# Nanobody variants against a Treponema anti-sigma regulatory factor

The target is an anti-sigma regulatory factor (Ser/Thr protein kinase) from Treponema, or possibly one domain of it.

Target sequence: MPVKIFEAADENLEAVNDFIHEQIKPFSCHSQTLFQIDLAVEEIFVNISHYAYSPDKGTVQIDCSVEKTSDAPAKLTVSFTDSGKAFNPLEKPDPDITASVEEREIGGLGIFLTKKYMDTVSYVRKNNRNVLTITKTIS

Starting nanobody, numbered sequentially rather than by an antibody scheme: QLQLVESGGGLVQAGGSLRLSCTASGSIYSMGWFRQGPGKEREFVAYIFSVDNSIYYADSVKGRFTISRDNAKNTLYLQMNSLKSEDTAVYYCAAKGIGRNGYFIVWGKGTRVTVSS

Modelled complex:
Amino acid sequence: MPVKIFEAADENLEAVNDFIHEQIKPFSCHSQTLFQIDLAVEEIFVNISHYAYSPDKGTVQIDCSVEKTSDAPAKLTVSFTDSGKAFNPLEKPDPDITASVEEREIGGLGIFLTKKYMDTVSYVRKNNRNVLTITKTIS
Amino acid sequence: QLQLVESGGGLVQAGGSLRLSCTASGSIYSMGWFRQGPGKEREFVAYIFSVDNSIYYADSVKGRFTISRDNAKNTLYLQMNSLKSEDTAVYYCAAKGIGRNGYFIVWGKGTRVTVSS
Repeated sequence: MPVKIFEAADENLEAVNDFIHEQIKPFSCHSQTLFQIDLAVEEIFVNISHYAYSPDKGTVQIDCSVEKTSDAPAKLTVSFTDSGKAFNPLEKPDPDITASVEEREIGGLGIFLTKKYMDTVSYVRKNNRNVLTITKTIS
Repeated sequence: QLQLVESGGGLVQAGGSLRLSCTASGSIYSMGWFRQGPGKEREFVAYIFSVDNSIYYADSVKGRFTISRDNAKNTLYLQMNSLKSEDTAVYYCAAKGIGRNGYFIVWGKGTRVTVSS
């Protein structure tokens, strides 16, 4: 499984995207699906960069693979592991669709579009690390 | 707090053009346009990523719509040309900011675009 460690800083997001795109490239991913992946990666990585270690610095380990069997579509799995403060972004409230437009449009913190576009999003806190995992069918 | 004010929607004949604007009142990281047609879920239209200024368009609007940003005015635009009846929707500006409690997204109230044949 390909793995890479990055400093958790906004200027590294392009390199993170490059690493993930290298794994996707052999599988002819549609541009709409690539947009959704890039959007999720932006939400997750930027949150780690600004909040996991604040006010200190830290790193994020990214595990990225695509699995393809003859009987199933290709499936991307990306895991983001940091050693920062315990924080589950999935516990942020989604916008309340029964509220006024203004209240819904305040938006949730964290990873709302990730939850909207990814097939699965999961979080665990283990060994003093946050592990956030996303999956997406890409072909 | 990041606030978004949209404008430019209206009624237009097929083949016509409209320009939508979205002005942000705070620091923004990345911005985009989404739309919701009658009986449909909100869908992606166009987006600008702050990391590399890359631009993505939905397949249905490529070649007809152009997204742009004026940083001096803190304003996002969507130039919509060659409009079709399928483009009828409420168009929402979305912007991402970096706040005290995390990375967040804000939606505008929407501006209605109606394309008549």

All structures and binding outcomes here are computed predictions, and none comes from an experiment.

## 1. Methionine in place of Tyr47

Methionine in place of the binder's Tyr47 is predicted to impair binding. The tyrosine rests against target Phe35 and Leu39, whereas the variant cannot be placed reliably. A flexible chain may cover this hydrophobic patch less well than a flat ring. The starting design remains the running best.

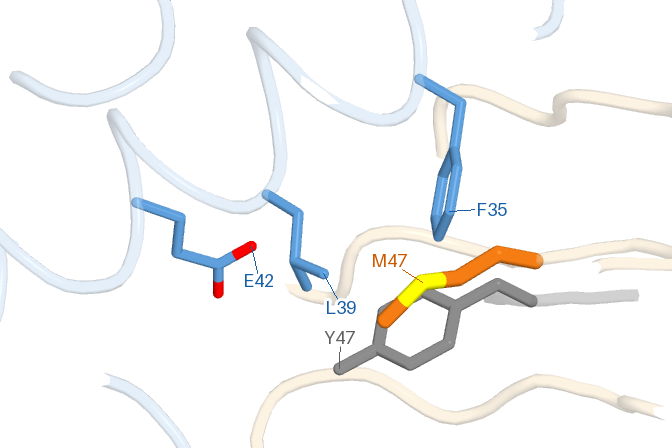
Methionine (orange) in place of Tyr47 (gray), with target Phe35, Leu39 and Glu42 (blue). The close-ups each come from a single predicted structure, whose polar contacts are dashed; the description keeps to bonds found in a majority of the models.

## 2. Lysine in place of Phe49

With lysine in place of the binder's Phe49, predicted affinity falls, and the mutation is dropped. Phenylalanine lies along a target helix, touching Phe35, Asp38, Leu39 and Glu42; the variant has no dependable binding geometry. The nearby acids might seem to invite lysine, but probably cannot repay the lost ring packing.

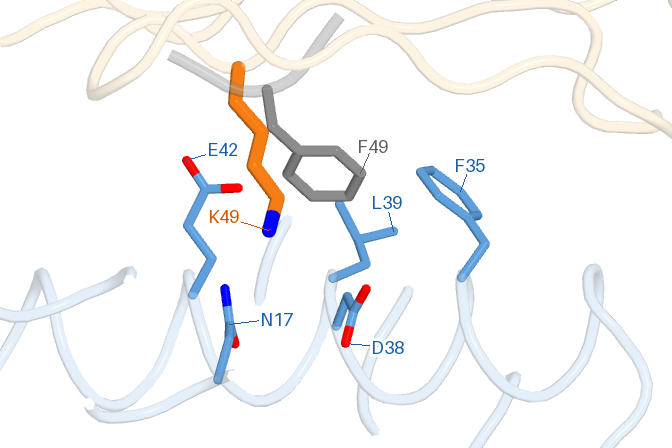
Lysine in place of Phe49, with target Phe35, Asp38, Leu39 and Glu42.

## 3. Mutations at positions 51, 103 and 104

The binder receives leucine in place of Val51, arginine in place of Tyr103 and glutamine in place of Phe104, and predicted affinity rises sharply.

Val51 touches target Leu13 and Glu14, while leucine touches only Leu13. Tyr103 hydrogen-bonds to target Glu42, lies against Glu43, Val46 and Asn47, and makes backbone hydrogen bonds with Asn47 and Gly110. Arginine keeps the Val46 contact, hydrogen-bonds to Asn47 and forms a salt bridge with Glu43. Phe104 touches target Leu109, but glutamine finds no lasting partner.

The binder also shifts: its Tyr56 and Trp107 reach target Leu34 and Leu109, respectively, while its Tyr29 and Ile98 leave target Asp10 and His50. A positive charge plausibly suits this acidic surface, but no single mutation can take the credit. All three carry forward.

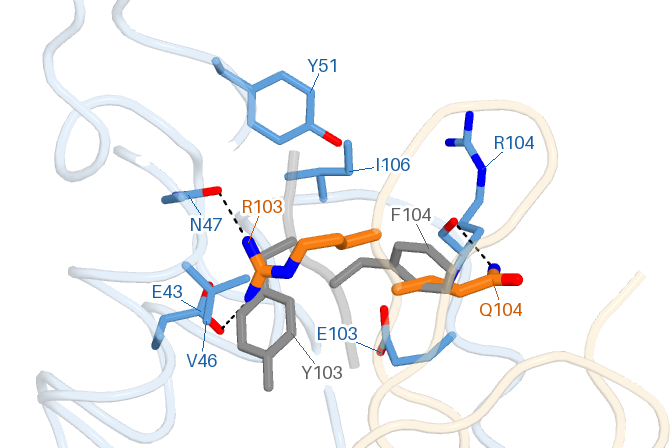
Arginine in place of Tyr103 and glutamine in place of Phe104, with target residues including Glu43, Val46 and Asn47.

## 4. Asparagine in place of Tyr47

Asparagine in place of the binder's Tyr47 is predicted to be severely damaging. Tyrosine covers target Phe35 and Leu39, and without it no convincing complex emerges. Asparagine is probably too short and polar for that patch, so Tyr47 stays.

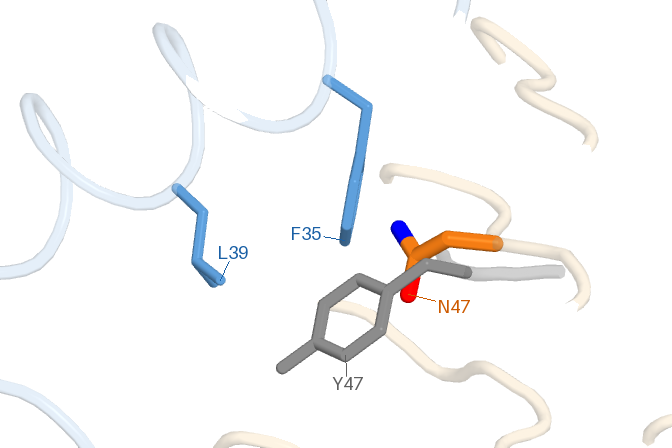
Asparagine in place of Tyr47, with target Phe35 and Leu39.

## 5. Phenylalanine in place of Tyr47

The modelled interface deteriorates with phenylalanine in place of the binder's Tyr47. Either ring contacts target Phe35 and Leu39, although the binder's Arg103 now loses touch with target Val46. A ring alone is apparently not enough, but the missing hydroxyl has no identified hydrogen bond to the target, so the local contacts do not explain the preference. Tyrosine is retained.

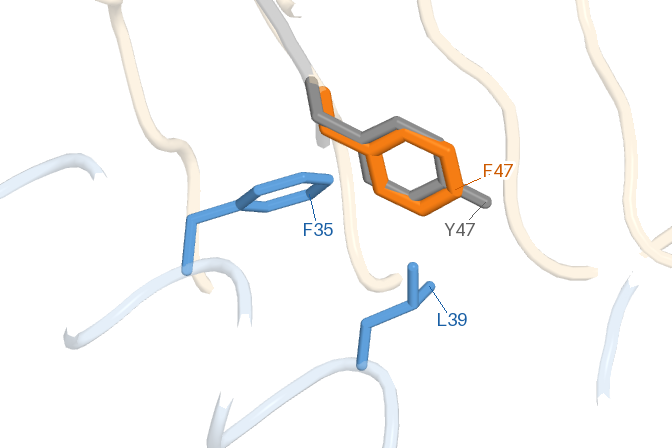
Phenylalanine in place of Tyr47, with target Phe35 and Leu39.

## 6. Asparagine in place of Tyr56

Predicted affinity falls steeply with asparagine in place of the binder's Tyr56. Tyrosine sits against target Leu34, Phe35 and Asp38 and hydrogen-bonds to Asp38, while the variant's placement is uncertain. Asparagine can also form hydrogen bonds, but likely lacks the reach and surface to do both jobs. The running best is unchanged.

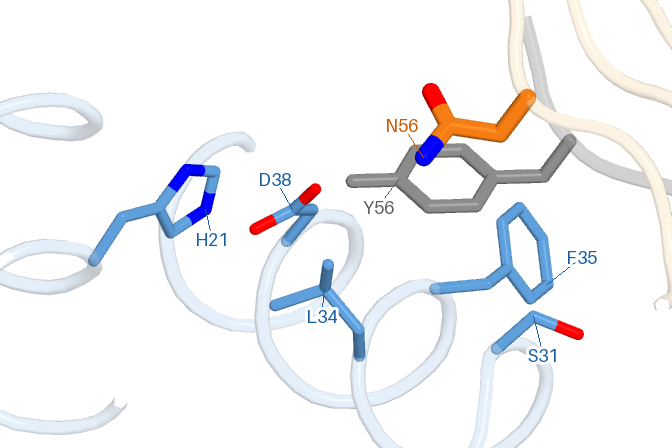
Asparagine in place of Tyr56, with target Leu34, Phe35 and Asp38.

## 7. Serine in place of Asn101

Serine in place of the binder's Asn101 is predicted to improve binding and joins the running best. Neither residue touches the target consistently, so the contacts offer no explanation. An effect on the shape of the binder's loop is one possibility.

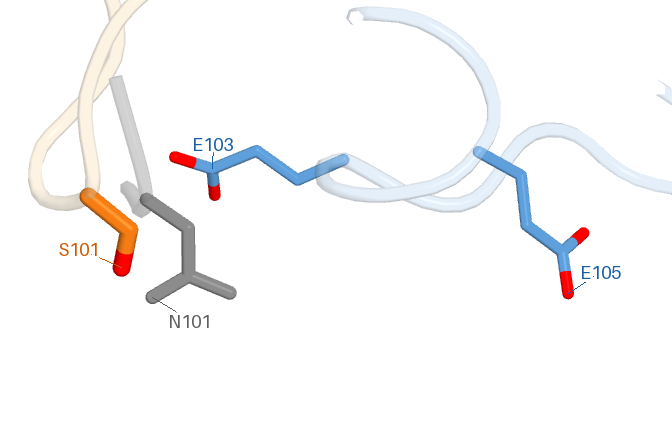
Serine in place of Asn101, with target Glu103 and Glu105.

## 8. Valine in place of Ser30

Valine in place of the binder's Ser30 is predicted to impair binding greatly. Serine hydrogen-bonds to target Glu42, whereas the variant settles into no reliable orientation. Valine's branched side chain has no hydroxyl to offer and may crowd the carboxylate. Serine stays.

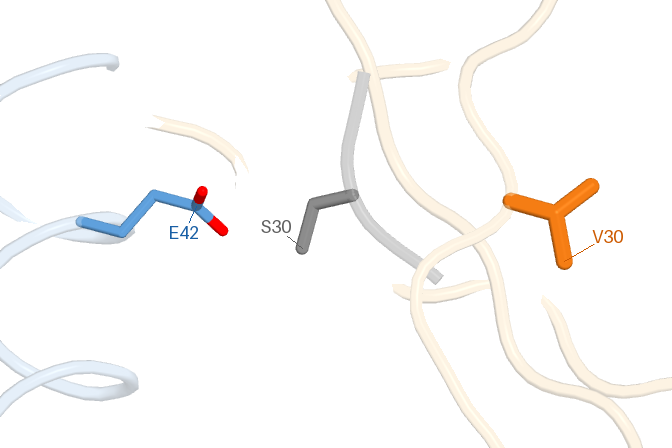
Valine in place of Ser30, overlaid on the earlier design's pose, with target Glu42.

## 9. Leucine in place of Ile105

With leucine in place of the binder's Ile105, the modelled interface improves. In the running best, isoleucine contacts target Leu109; leucine reaches Leu113 as well. These side chains are the same size but branch at different points, so the gain probably reflects a closer fit to this hydrophobic stretch of helix. Leu105 carries forward.

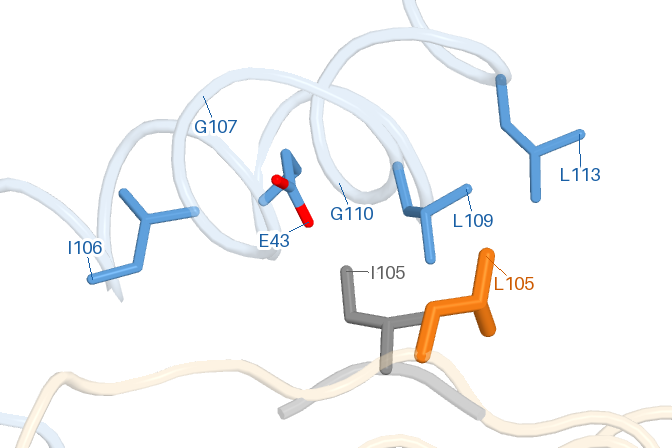
Leucine in place of Ile105, with target Leu109, Gly110 and Leu113.

## 10. Methionine in place of Leu51

Methionine in place of the binder's Leu51 is predicted to be highly damaging and is not kept. Leucine at this stage touches target Asp10 and Leu13, while methionine meets Leu13, Glu14 and Asn17.

Nearby, the binder's Asp52 loses its hydrogen bond to target Asn17, and the binder's Tyr56 no longer presses against target Asp38. Asp52 also escapes the like charge of Asp38, apparently without offsetting the cost. The longer side chain may be unsettling its neighbours.

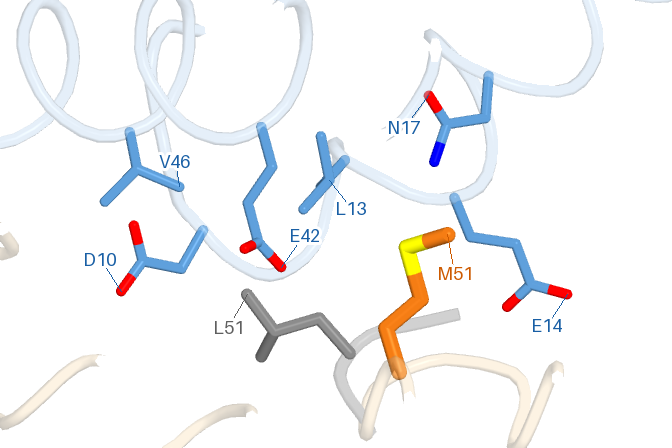
Methionine in place of Leu51, with target Asp10, Leu13, Glu14 and Asn17.

## 11. Tyrosine in place of Phe49

With tyrosine in place of the binder's Phe49, predicted affinity falls sharply. Phenylalanine's fit against target Phe35, Asp38, Leu39 and Glu42 gives way to a poorly defined complex. Taken with the lysine result, this suggests a snug site that accepts neither a charge nor an added hydroxyl. Phe49 remains.

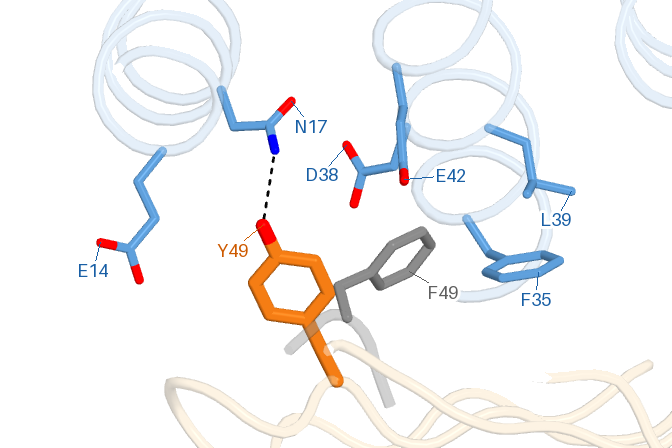
Tyrosine in place of Phe49, with target Phe35, Asp38, Leu39 and Glu42.

## 12. Arginine in place of Tyr29

The modelled interface deteriorates markedly with arginine in place of the binder's Tyr29. Tyrosine lies against target Glu42 and Val46, but arginine retains only Val46. The binder's Arg103 gains a contact with target Ile106, which does not compensate. Ring packing seems to matter more here than a complementary charge, and the mutation is dropped.

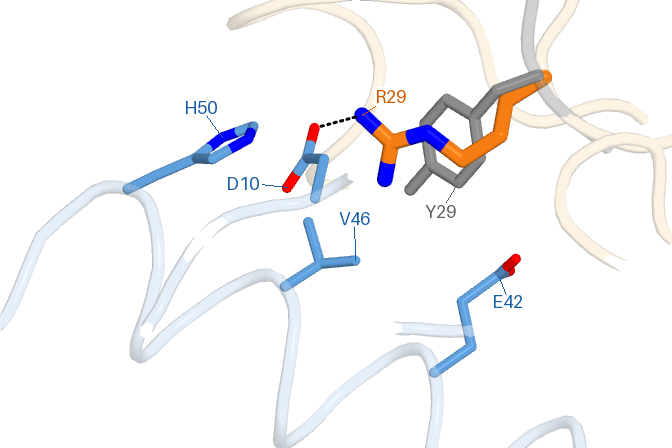
Arginine in place of Tyr29, with target Asp10, Glu42, Val46 and His50.

## 13. Threonine in place of Asp52

Threonine in place of the binder's Asp52 is predicted to be advantageous. Aspartate touches target Glu14 and hydrogen-bonds to Asn17, but sits near the negatively charged Asp38. Threonine gives up that bond and nestles against target Leu13 and Glu14. Relief from repulsion, together with the added packing, plausibly outweighs the loss. Thr52 enters the running best.

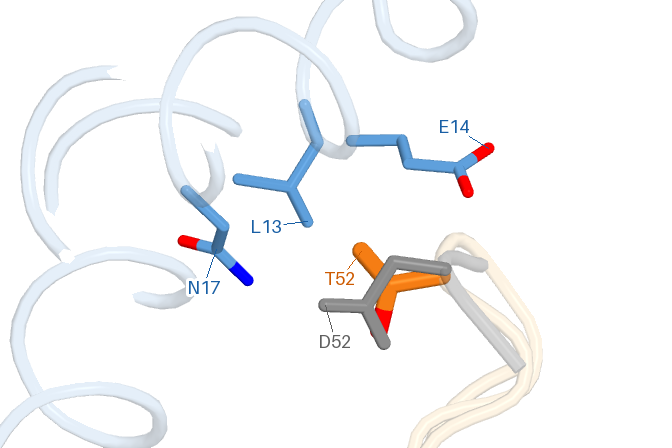
Threonine in place of Asp52, with target Leu13, Glu14 and Asn17.

## 14. Lysine in place of Phe49, on a different background

Lysine in place of Phe49, now in the current running best, is predicted to impair binding severely. The binder's ring still contacts target Phe35, Asp38, Leu39 and Glu42, and the lysine variant again lacks a trustworthy placement. The intervening mutations do not appear to make this packing dispensable, so phenylalanine stays.

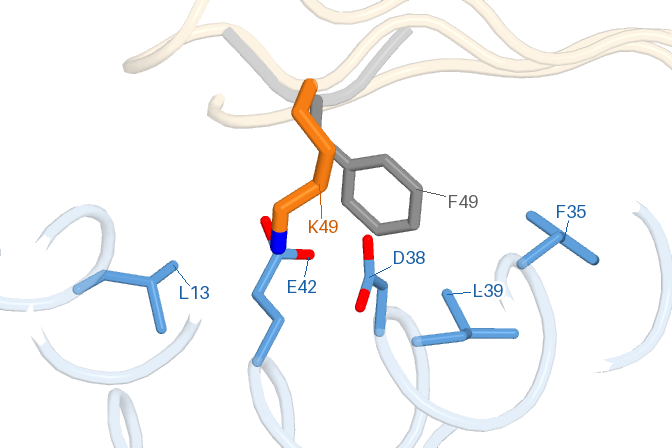
Lysine in place of Phe49, overlaid on the earlier design's pose, with target Phe35, Asp38, Leu39 and Glu42.

## 15. Asparagine in place of Gly102

Asparagine in place of the binder's Gly102 is predicted to be tolerated, with no clear gain or loss. Neither residue makes a persistent target contact. The binder's Leu105 loses touch with target Leu113 at no evident cost, a caution against crediting that contact alone for trial 9. The running best keeps glycine.

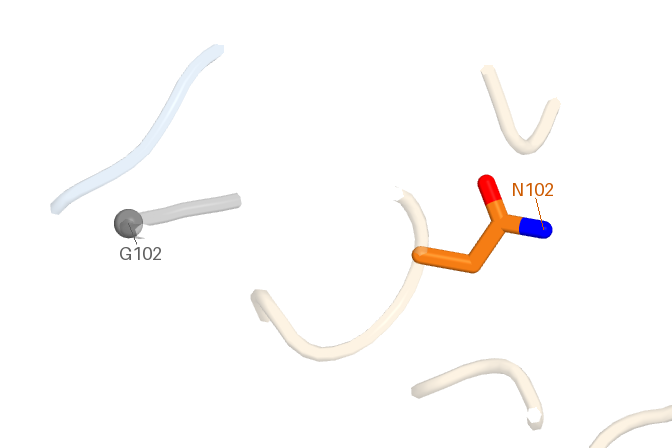
Asparagine in place of Gly102, with the old binder overlaid on the new pose and no target residue near enough to draw.

## 16. Isoleucine in place of Gly99

Predicted affinity is essentially unchanged with isoleucine in place of the binder's Gly99. Neither residue engages the target consistently, which may be why the extra bulk is accepted. The binder's Arg103 picks up contacts with target Val46 and Asn47, including a hydrogen bond to the latter, without a net benefit. The mutation is not carried forward.

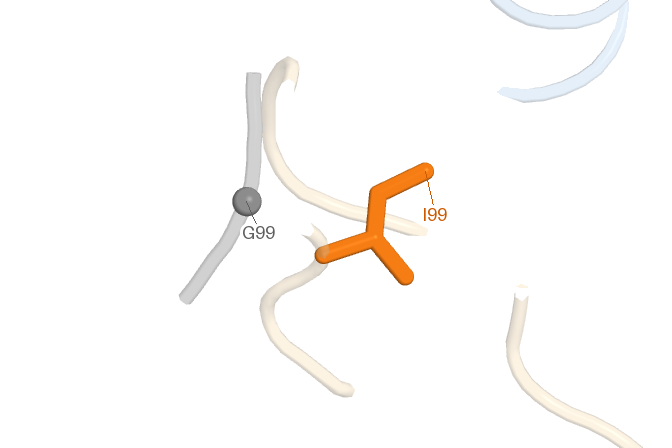
Isoleucine in place of Gly99, with no target residue near enough to draw.

## The resulting design and the target's preferences

The overall best is the design from trial 13, which is predicted to bind far better than the start. It differs by carrying Leu51, Thr52, Ser101, Arg103, Gln104 and Leu105, and its interface is modelled with confidence.

Final sequence: QLQLVESGGGLVQAGGSLRLSCTASGSIYSMGWFRQGPGKEREFVAYIFSLTNSIYYADSVKGRFTISRDNAKNTLYLQMNSLKSEDTAVYYCAAKGIGRSGRQLVWGKGTRVTVSS

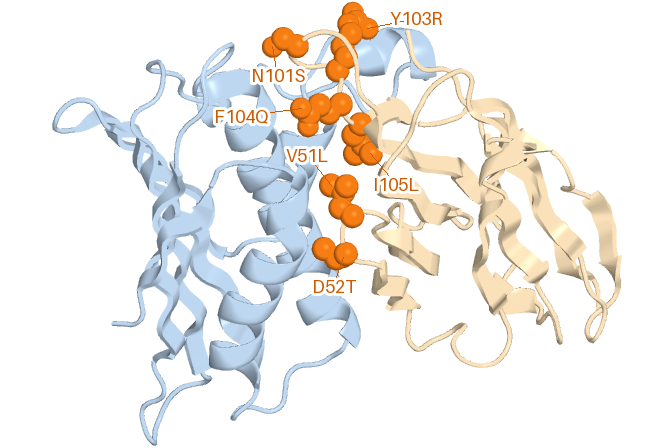
The final complex, with the target pale blue, the binder pale orange and side chains that differ from the start as orange spheres.

The predictions favor specific aromatic side chains along the target helix from Leu34 to Val46. On the binder, that means Tyr47 over target Phe35 and Leu39, Phe49 spanning Phe35 to Glu42, Tyr56 hydrogen-bonded to Asp38, and Tyr29 against Glu42 and Val46.

Near the target's acids, they favor a small hydrogen-bond donor at binder position 30 and neutral threonine at 52. The binder's Lys96 forms salt bridges with target Glu42 and Glu43, although no trial tests it. Leucine is preferred at binder position 51, facing target Leu13, and at 105, facing target Leu109 and Leu113. Serine is favored at binder position 101 for reasons the contacts do not show. The separate value of the binder's Arg103 and Gln104 is unknown, and in the final model Arg103 touches only target Glu105.

The predictions argue against replacing the interface rings, even by exchanging tyrosine and phenylalanine at binder positions 47 and 49. They also disfavor valine at 30, methionine at 51, a negative charge at 52, and trading a ring for a positive charge at 29 or 49 simply because the target is acidic nearby.